# Designing an antibody against a Listeria acyl carrier protein

The target is an acyl carrier protein from Listeria booriae, or possibly one domain of it.

Target sequence: MKNNIDNIIIKAIEKVTRNYNVLELNEDDTLEAFGIKSILLFSFITELESSLNIEFNPIDISPLNFESISAVRLLIKKYVTSI

Starting antibody Fv, heavy (HC) and light (LC) chains, each numbered sequentially: VH: QVQLQESGPGLVKPSETLSLTCTVSGGSLNGYRVYGGWIRQPPGKGLEWIGSISPDGTANYNPSLKSRVTISVDTSKNQFSLKMNSMTAADTAVYYCARIKAISQSEDDPNPSMLVLYWGQGTLVTVSS VL: QSALTQPPSVSGAPGQRVAISCTGSSANTGADFTAHWYQQLPRTAPKLLIYGNNQRRSGVPDRFSGSQSGTSASLVITGLQPEDEADYFCQSNDHSLNALVFGTGTKVTVL

The predicted pose of the binder on its target:
């Protein structure tokens, strides 16, 4: 699962926002900077769940876990570290 | 942080083959819409794209060079390479390996725009007798 | 051969505005002309500044901006700083060849 997490995040951003100009994911990047806000955040979460074949625990669906790319990476690692 | 490093000889005799290797660290060769690439720059001059390779081994070449260029990839070593036959003095240049990224207007865009996301440090290759 | 045309040099005093044009030959870039811009500091590799005509790469100062119209693109540097003295290259694609095409390069001199 090397760069697979980042590939999944980029693909989810593109699918939800239709912004196909995502070059790279920097730790301090916010999801809002990519165009994911409010309603699109639900779509982004759903797309992550579908791509990873998981269901996030409701307690993990919080503003802090989706505030930045680094937070999203850590959340995903919590569910997929059993490789 | 993805980093690229060129390795290979800095001096090549006329008519011989240049062989360079690019080692990728801080990330995998396998990326979403990402390619390996080679670009050269003669001293004090502009940039010339030599060719690109996808992680599956499919390559595209600059038509002016394609008859003497081969690019290959070894995903197990996280490396890709350049071979250029029949070197001449006109081929003296700094050679850069590159990580090339495609961006597009849609998921199935037939004409993605390609750009160089990361550059290696470059290695000067001199062709001299 | 199909290089994009840039002025060989431009100059400005600190704080001034400079602009660099990038022009494709009329047919080979088409209506979908997309320009990317690289800065090359002396004795270093180029690095990406602007992509997709007008998107700044993370960490690039706001004084750098890009635009595109027709078969031409422009890189603008406002508030010119001494550290902006470098070579600048535009780059686009020849989609018929799946090829990257670089501009001829522009040296920016800070007076």
């Amino acid at each position: 699962m090397k760069n697979n997490i980042d590939n999944i995040i980029i693909k989810a951003i593109e699918k939800v926002t239709r912004n196909y100009n995502v070059l790279e994911l920097n730790e301090d990047d916010t999801l809002e900077a990519f165009g994911i806000k409010s309603i699109l955040l639900f779509s982004f979460i759903t797309e992550l769940e579908s791509s990873l074949n998981i269901e996030f625990n409701p307690i993990d669906i919080s503003p802090l876990n989706f505030e930045s790319i680094s937070a999203v990476r850590l959340l995903i690692k919590k569910y997929v570290t059993s490789i | 942080q993805v980093q690229l490093q060129e390795s290979g000889p800095g001096l090549v005799k006329p008519s011989e083959t240049l062989s360079l290797t690019c080692t990728v660290s801080g990330g995998s060769l396998n990326g979403y819409r990402v390619y390996g690439g080679w670009i050269r720059q003669p001293p004090g001059k502009g940039l010339e794209w030599i060719g690109s390779i996808s992680p599956d081994g499919t390559a595209n070449y600059n038509p002016s060079l394609k008859s003497r260029v081969t690019i290959s990839v070894d995903t197990s070593k996280n490396q890709f390479s350049l071979k250029m036959n029949s070197m001449t003095a006109a081929d003296t240049a700094v050679y850069y390996c590159a990580r090339i990224k495609a961006i597009s207007q849609s998921e199935d865009d037939p004409n993605p725009s390609m750009l160089v996301l990361y550059w290696g440090q470059g290695t000067l290759v001199t062709v001299s007798s | 051969q199909s290089a994009l045309t840039q002025p060989p040099s431009v100059s400005g005093a600190p704080g001034q505005r400079v602009a660099i044009s990038c022009t494709g030959s009329s047919a080979n870039t088409g209506a979908d002309f997309t320009a990317h811009w690289y800065q090359q500091l002396p004795r270093t590799a180029p690095k990406l500044l602007i992509y997709g005509n007008n998107q700044r790469r993370s960490g690039v100062p706001d004084r750098f901006s890009g635009s595109q119209s027709g078969t031409s693109a422009s890189l603008v540097i406002t508030g010119l700083q001494p550290e902006d003295e470098a070579d600048y290259f535009c780059q686009s694609n020849d989609h018929s060849l799946n090829a990257l095409v670089f501009g001829t390069g522009t040296k920016v001199t800070v007076l």

Every structure and every shift in binding described here comes from computation, not experiment.

## The heavy-chain loops

Problem: HC Ser104, in CDR-H3, forms a backbone-to-backbone hydrogen bond with target Tyr20 (residues without HC or LC are the target's). What does the swap HC Ser104Ala do?

Solution: Predicted binding is about level, so the starting design remains the baseline. Alanine keeps the bond, which needs no side-chain hydroxyl. Elsewhere, HC Arg33 gains a salt bridge with Glu14.

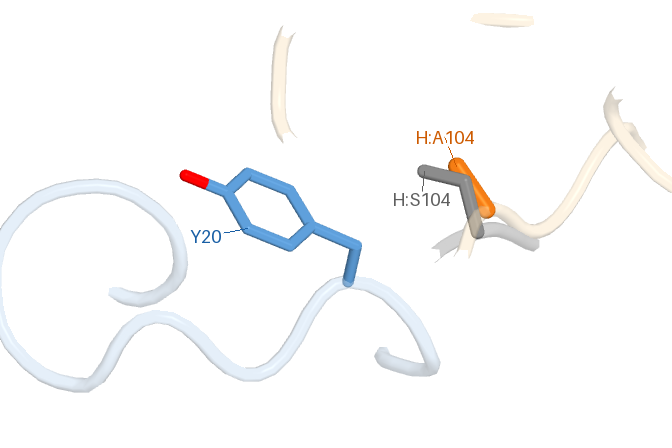
HC Ser104Ala beside Tyr20, with the old side chain gray, the new one orange and target residues blue. Each close-up shows one of several predicted models, with close polar atoms joined by dashes; only those that persist from model to model count as bonds in the text.

Problem: HC Gly31, in CDR-H1, grazes Asn7, while HC Ser104 bonds to Tyr20. How do HC Gly31Met and HC Ser104Gly fare together?

Solution: The pair is predicted to boost binding and becomes the baseline. HC Gly104 keeps the Tyr20 bond and adds a backbone hydrogen bond to Asn21, and HC Ser106 settles against Tyr20. HC Met31 only brushes Asn7. Glycine's flexibility may help the loop fit, though neither swap is tested alone.

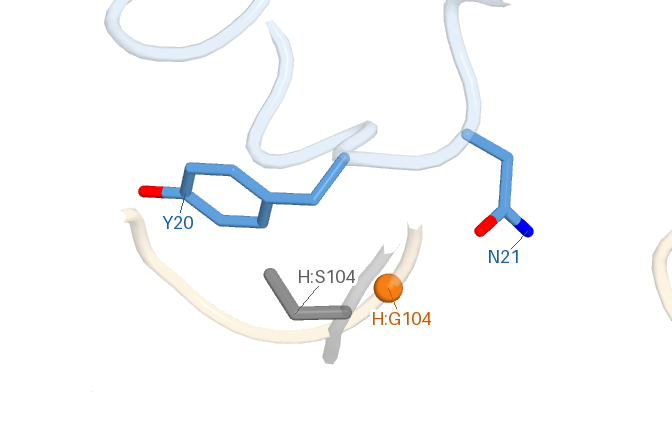
HC Ser104Gly with Tyr20 and Asn21.

Problem: HC Arg33 lies in light contact with Glu14 and Tyr20. What follows from HC Arg33Tyr?

Solution: Predicted binding is far weaker. The tyrosine finds no lasting contact, and neighbouring HC Tyr32 loses its hold on Ile10 and Glu14. Arginine may support the loop's position, perhaps through its positive charge near Glu14.

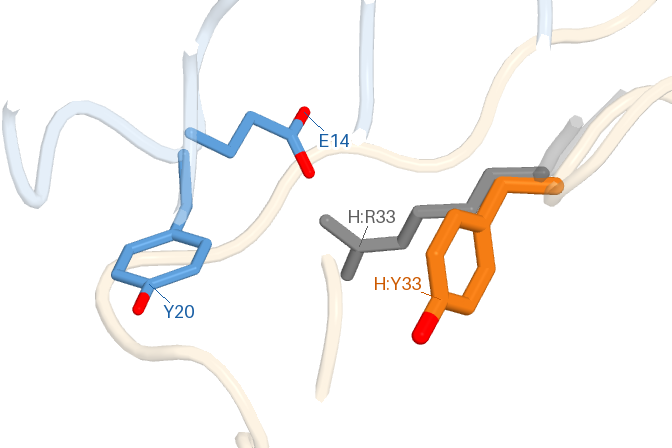
HC Arg33Tyr with Glu14 and Tyr20.

Problem: HC Lys101, in CDR-H3, rests against Leu23. How does the swap HC Lys101Tyr rank?

Solution: It ranks much lower, and the complex cannot be modelled with confidence. A rigid ring may not fit where a slender, flexible lysine does, but there are no reliable contacts to confirm this.

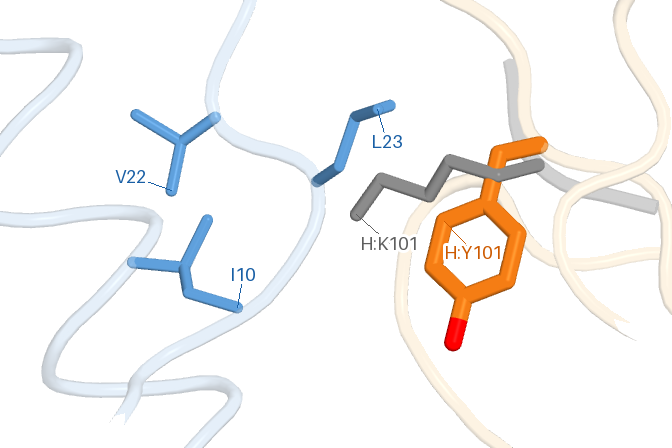
HC Lys101Tyr with Ile10, Val22 and Leu23.

## The target helix and the adjoining loop

Problem: HC Tyr32 lies across helical Asn7, Ile10, Lys11 and Glu14, hydrogen bonding to Glu14 and, through its backbone, to Asn7. What happens with HC Tyr32Arg?

Solution: The modelled interface deteriorates. Arginine forms a salt bridge with Glu14 but gives up the packing and the Asn7 bond. A charge pair apparently cannot replace the ring's broad coverage.

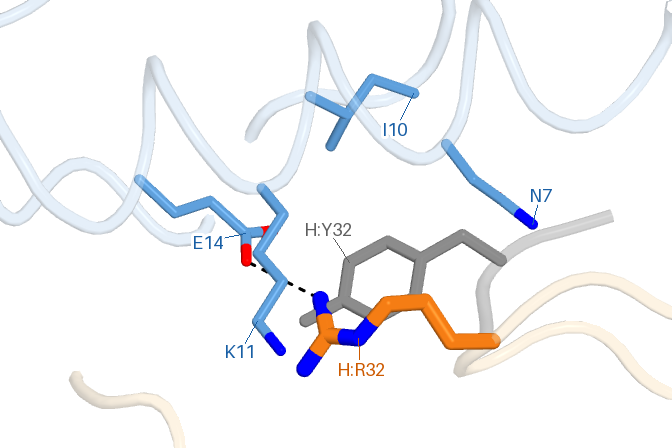
HC Tyr32Arg with Asn7, Ile10, Lys11 and Glu14.

Problem: HC Tyr32 covers the helix, and HC Ser106 leans on Tyr20. What comes of HC Tyr32Leu with HC Ser106Arg?

Solution: This design is a poorer predicted binder. HC Leu32 retains only the backbone bond to Asn7, and HC Arg106 scarcely reaches Tyr20. Both sites lose packing, so either could be responsible.

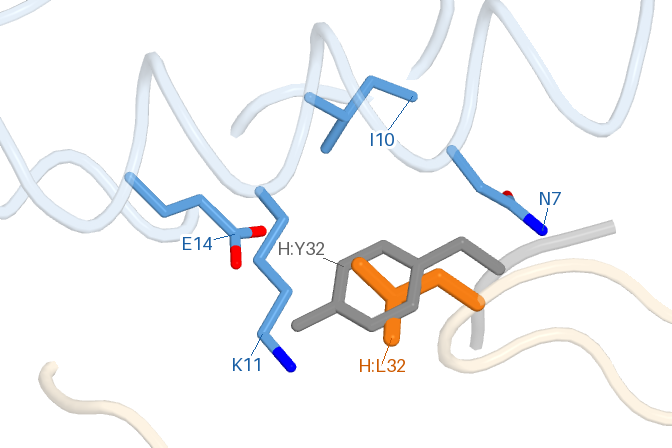
HC Tyr32Leu with Asn7, Ile10, Lys11 and Glu14.

Problem: HC Ser28, in CDR-H1, sits against Lys2, and HC Leu117, in CDR-H3, against Leu23. This round combines HC Ser28Asn and HC Leu117His; what is the result?

Solution: The combination ranks lower. HC His117 keeps Leu23 and adds packing and a hydrogen bond with Glu24, while HC Asn28 just skims Asn3. However, HC Tyr32 loses its bond to Asn7 and HC Tyr118 its bond to Glu24. The losses may outweigh the gain.

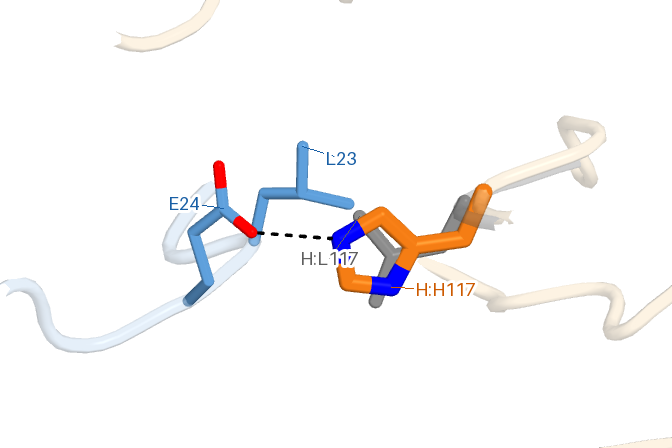
HC Leu117His with Leu23 and Glu24.

Problem: HC Met31 brushes Asn7, and HC Gly104 makes backbone bonds with Tyr20 and Asn21. Where do HC Met31Tyr and HC Gly104Arg leave the design?

Solution: Together they are predicted to diminish binding. HC Tyr31 packs against Asn3, Asp6 and Ile10 and hydrogen bonds to Asp6. HC Arg104 keeps the Tyr20 bond and lies against that residue, but the Asn21 bond goes, as does HC Ser106's packing on Tyr20. Bulk may disturb this loop, although the swaps cannot be separated.

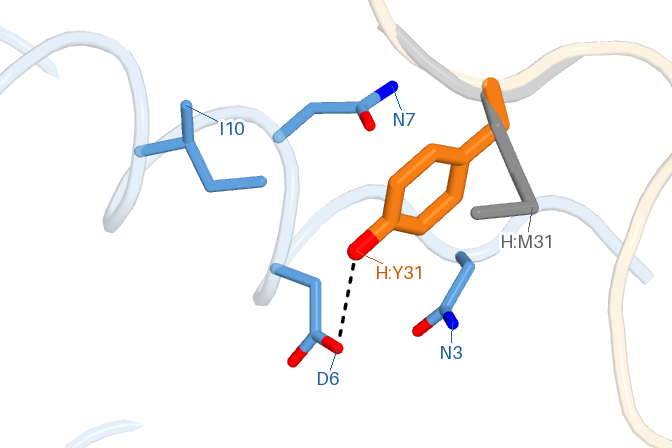
HC Met31Tyr with Asn3, Asp6, Asn7 and Ile10.

Problem: HC Leu117 makes a nonpolar contact with Leu23. What effect does HC Leu117Trp have?

Solution: The ranking hardly moves, and the baseline stays. Tryptophan contacts Leu23 and Glu24, hydrogen bonding to the latter, and HC Lys101 bonds to Leu23's backbone. Meanwhile, HC Tyr32 loses its Asn7 bond and its packing on Ile10 and Glu14. Gains on the loop seem to be paid for on the helix.

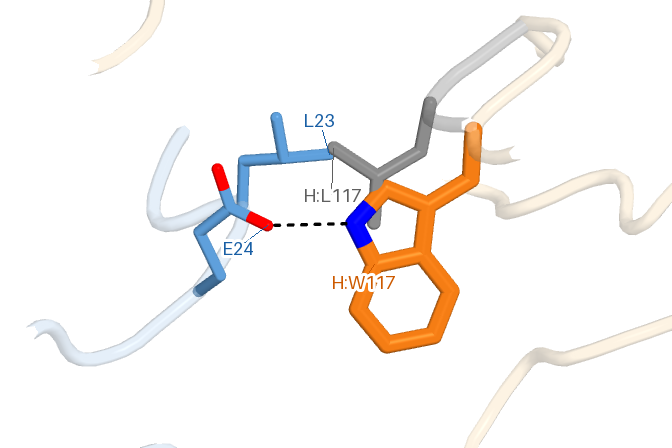
HC Leu117Trp with Leu23 and Glu24.

Problem: HC Tyr32 spans the helix, and HC Ile103, in CDR-H3, touches Asn21. How does HC Tyr32Ser perform alongside HC Ile103Thr?

Solution: Predicted binding is weaker. HC Thr103 still meets Asn21, whereas HC Ser32 keeps only the Asn7 backbone bond and Lys11 packing. Serine is probably too short to cover the helix, though threonine may also contribute.

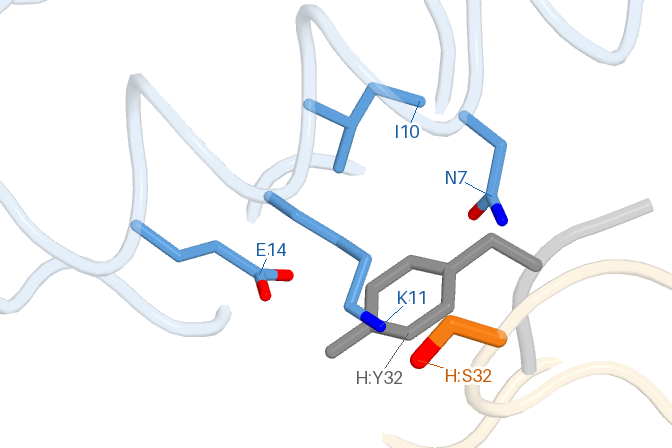
HC Tyr32Ser with Asn7, Ile10, Lys11 and Glu14.

Problem: The helix residues under HC Tyr32 include positive Lys11 and negative Glu14. What does HC Tyr32Glu bring?

Solution: The swap yields a poorer predicted binder. Glutamate keeps the Asn7 backbone bond and forms a salt bridge while lying against Lys11, and HC Ser28 picks up Asn3. Contact with Ile10 and Glu14 disappears. With either charge tried here, the ring's coverage appears to matter more.

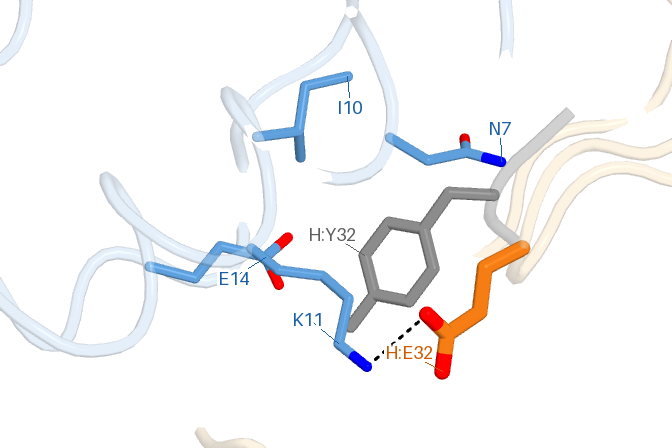
HC Tyr32Glu with Asn7, Ile10, Lys11 and Glu14.

## CDR-L2 and the heavy-chain contacts

Problem: In CDR-L2, LC Arg57 touches Leu23 and forms a salt bridge with Glu24, while LC Ser58 grazes Asn26. What do LC Arg57Ser and LC Ser58Lys do?

Solution: Predicted binding is essentially unchanged, and the pair is not kept. LC Ser57 makes no persistent contact, but LC Lys58 forms a salt bridge with Asp28. HC Tyr118 gains packing on Glu24, and HC Ser106 leaves Tyr20. One charge pair may stand in for the other.

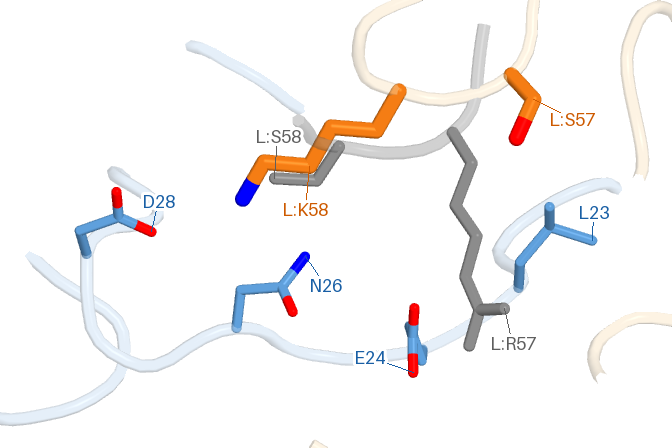
LC Arg57Ser and LC Ser58Lys with Leu23, Glu24, Asn26 and Asp28.

Problem: HC Lys101 and HC Leu117 both press against Leu23. What is the outcome of HC Lys101Ala plus HC Leu117Asp?

Solution: The modelled interface deteriorates sharply. Both new residues hardly reach Leu23, and HC Tyr32 loses packing on Glu14, though LC Ser58 gains a hydrogen bond to Glu24. The shorter side chains probably leave Leu23 poorly covered, and aspartate is ill suited to a nonpolar neighbour.

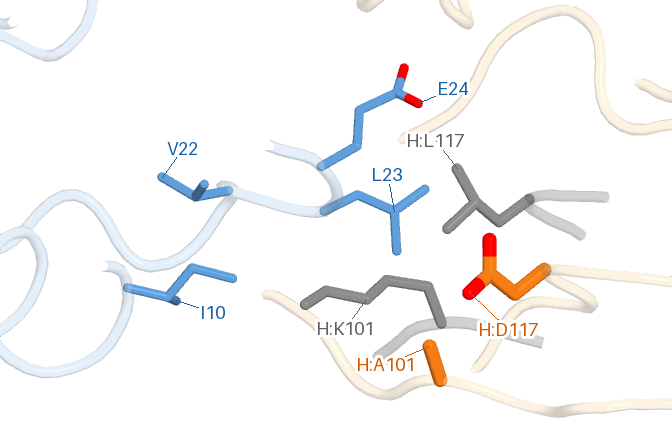
HC Lys101Ala and HC Leu117Asp with Ile10, Val22, Leu23 and Glu24.

Problem: HC Tyr32 holds the helix through to Glu14, and LC Arg57 engages Leu23 and Glu24. How does a round with HC Tyr32Met and LC Arg57Leu turn out?

Solution: It ranks far lower. HC Met32 preserves the Asn7, Ile10 and Lys11 contacts but misses Glu14, and LC Leu57 merely brushes Leu23. New contacts appear from HC Ser28 to Asn3, HC Glu107 to Lys11 and HC Tyr118 to Glu24. They apparently cannot offset losing polar bonds to both glutamates.

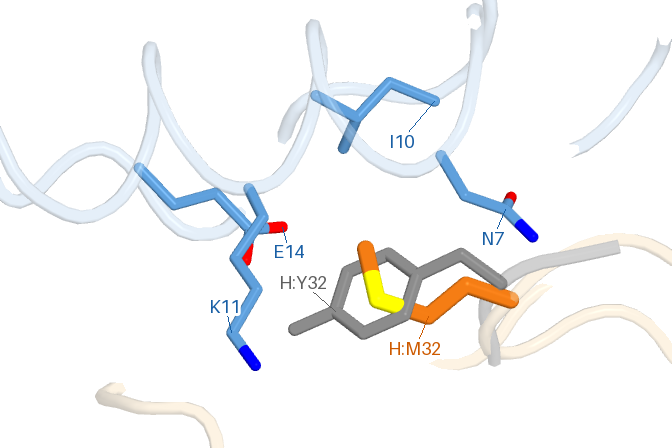
HC Tyr32Met with Asn7, Ile10, Lys11 and Glu14.

Problem: LC Ser58 has only a faint contact with Asn26. What does LC Ser58Gly do?

Solution: The design ranks about the same, leaving the baseline in place. Glycine has no steady contact with the target, which suggests the serine contributes little.

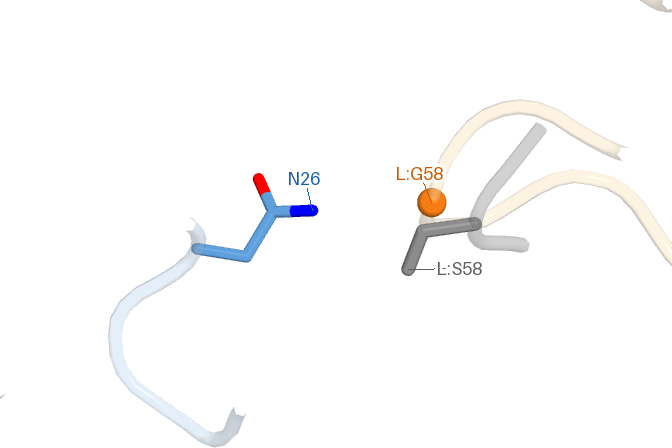
LC Ser58Gly with Asn26.

## Around target Asn21 and Leu23

Problem: HC Ile103 packs against Asn21. How does HC Ile103Leu, which moves the side chain's branch point, compare?

Solution: Predicted binding is stronger, and this design becomes the baseline. Leucine keeps Asn21 and also reaches Leu23, although HC Tyr118 loses its hydrogen bond to Glu24. Branching farther from the backbone probably gives a closer nonpolar fit.

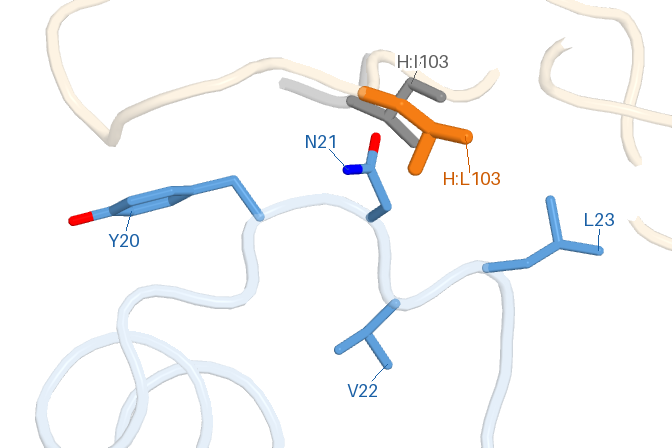
HC Ile103Leu with Tyr20, Asn21, Val22 and Leu23.

Problem: HC Gly27, in CDR-H1, skims Asn3, and the framework residue LC Tyr51 lies against Leu23. What happens with HC Gly27Ser and LC Tyr51Trp?

Solution: The modelled interface improves, and both swaps join the baseline. LC Trp51 spans Asn21 and Leu23, while HC Ser27 still only skims Asn3. HC Arg33 loses a salt bridge with Glu14, and LC Arg57 its packing on Leu23. The larger ring is a plausible cause, but it is not tested alone.

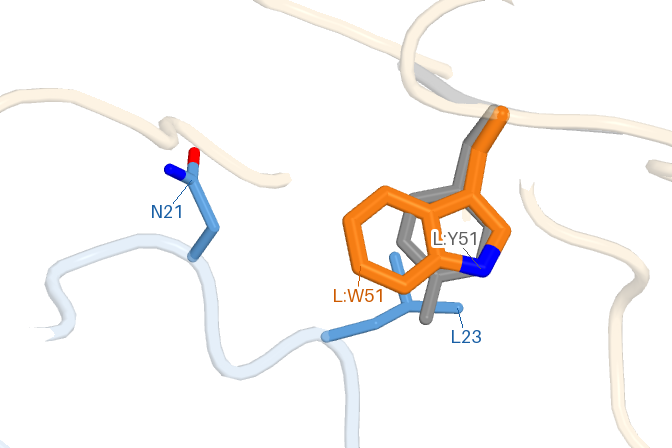
LC Tyr51Trp with Asn21 and Leu23.

Problem: HC Asn30 makes a backbone hydrogen bond to Asn7. HC Lys101 rests on Leu23 and bonds to the backbone of Val22. What do HC Asn30Leu and HC Lys101Ala produce?

Solution: The result is a much poorer predicted binder. HC Leu30 keeps the Asn7 bond, but HC Ala101 loses Val22 and scarcely meets Leu23. LC Leu48 leaves Leu23 and HC Ser28 loses its backbone bond to Asn3, while HC Arg33 regains its Glu14 salt bridge. Every design lacking HC Lys101 ranks far lower, making its loss the likelier cause.

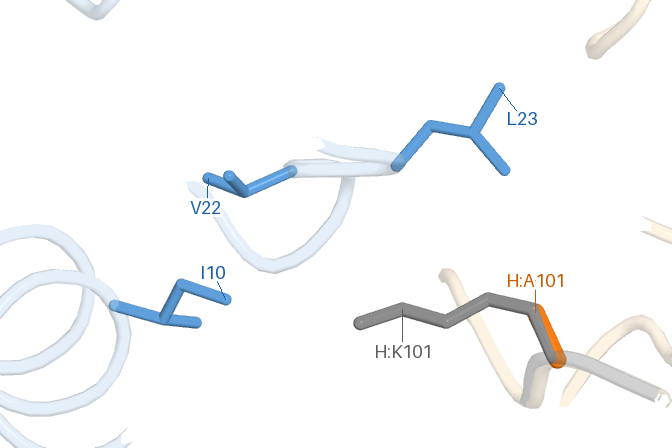
HC Lys101Ala with Ile10, Val22 and Leu23.

## What the target wants from a binder

The best design carries HC Gly27Ser, HC Gly31Met, HC Ile103Leu, HC Ser104Gly and LC Tyr51Trp. It ranks far higher than the start, with a confidently modelled interface.

Final sequence: VH: QVQLQESGPGLVKPSETLSLTCTVSGSSLNMYRVYGGWIRQPPGKGLEWIGSISPDGTANYNPSLKSRVTISVDTSKNQFSLKMNSMTAADTAVYYCARIKALGQSEDDPNPSMLVLYWGQGTLVTVSS VL: QSALTQPPSVSGAPGQRVAISCTGSSANTGADFTAHWYQQLPRTAPKLLIWGNNQRRSGVPDRFSGSQSGTSASLVITGLQPEDEADYFCQSNDHSLNALVFGTGTKVTVL

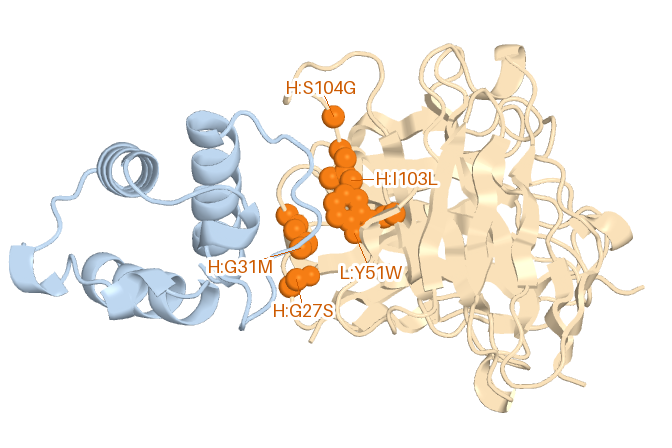
The final complex, with the target pale blue, the binder pale orange and side chains that differ from the start as orange spheres.

The predictions favor surrounding Leu23 with nonpolar surface from HC Leu103, HC Leu115, HC Leu117, LC Leu48 and LC Trp51, with HC Leu103 and LC Trp51 also covering Asn21. HC Lys101 completes this site, offering a long stem for Leu23 and a polar tip for Val22's backbone.

On the helix, they favor HC Tyr32, whose ring spans Asn7 to Glu14 and whose hydroxyl can bond to Glu14, with HC Arg33 kept beside it. Backbone bonds from HC Ser28 and HC Asn30 extend the contact to Asn3 and Asn7. Near Tyr20, the small HC Gly104 and HC Ser106 are preferred. A positive residue in CDR-L2, here LC Arg57 facing Glu24, appears to suit the acidic edge.

The predictions argue against replacing HC Tyr32, HC Arg33 or HC Lys101, against stripping side chains away from Leu23, and against adding contacts in one place at the cost of packing in another.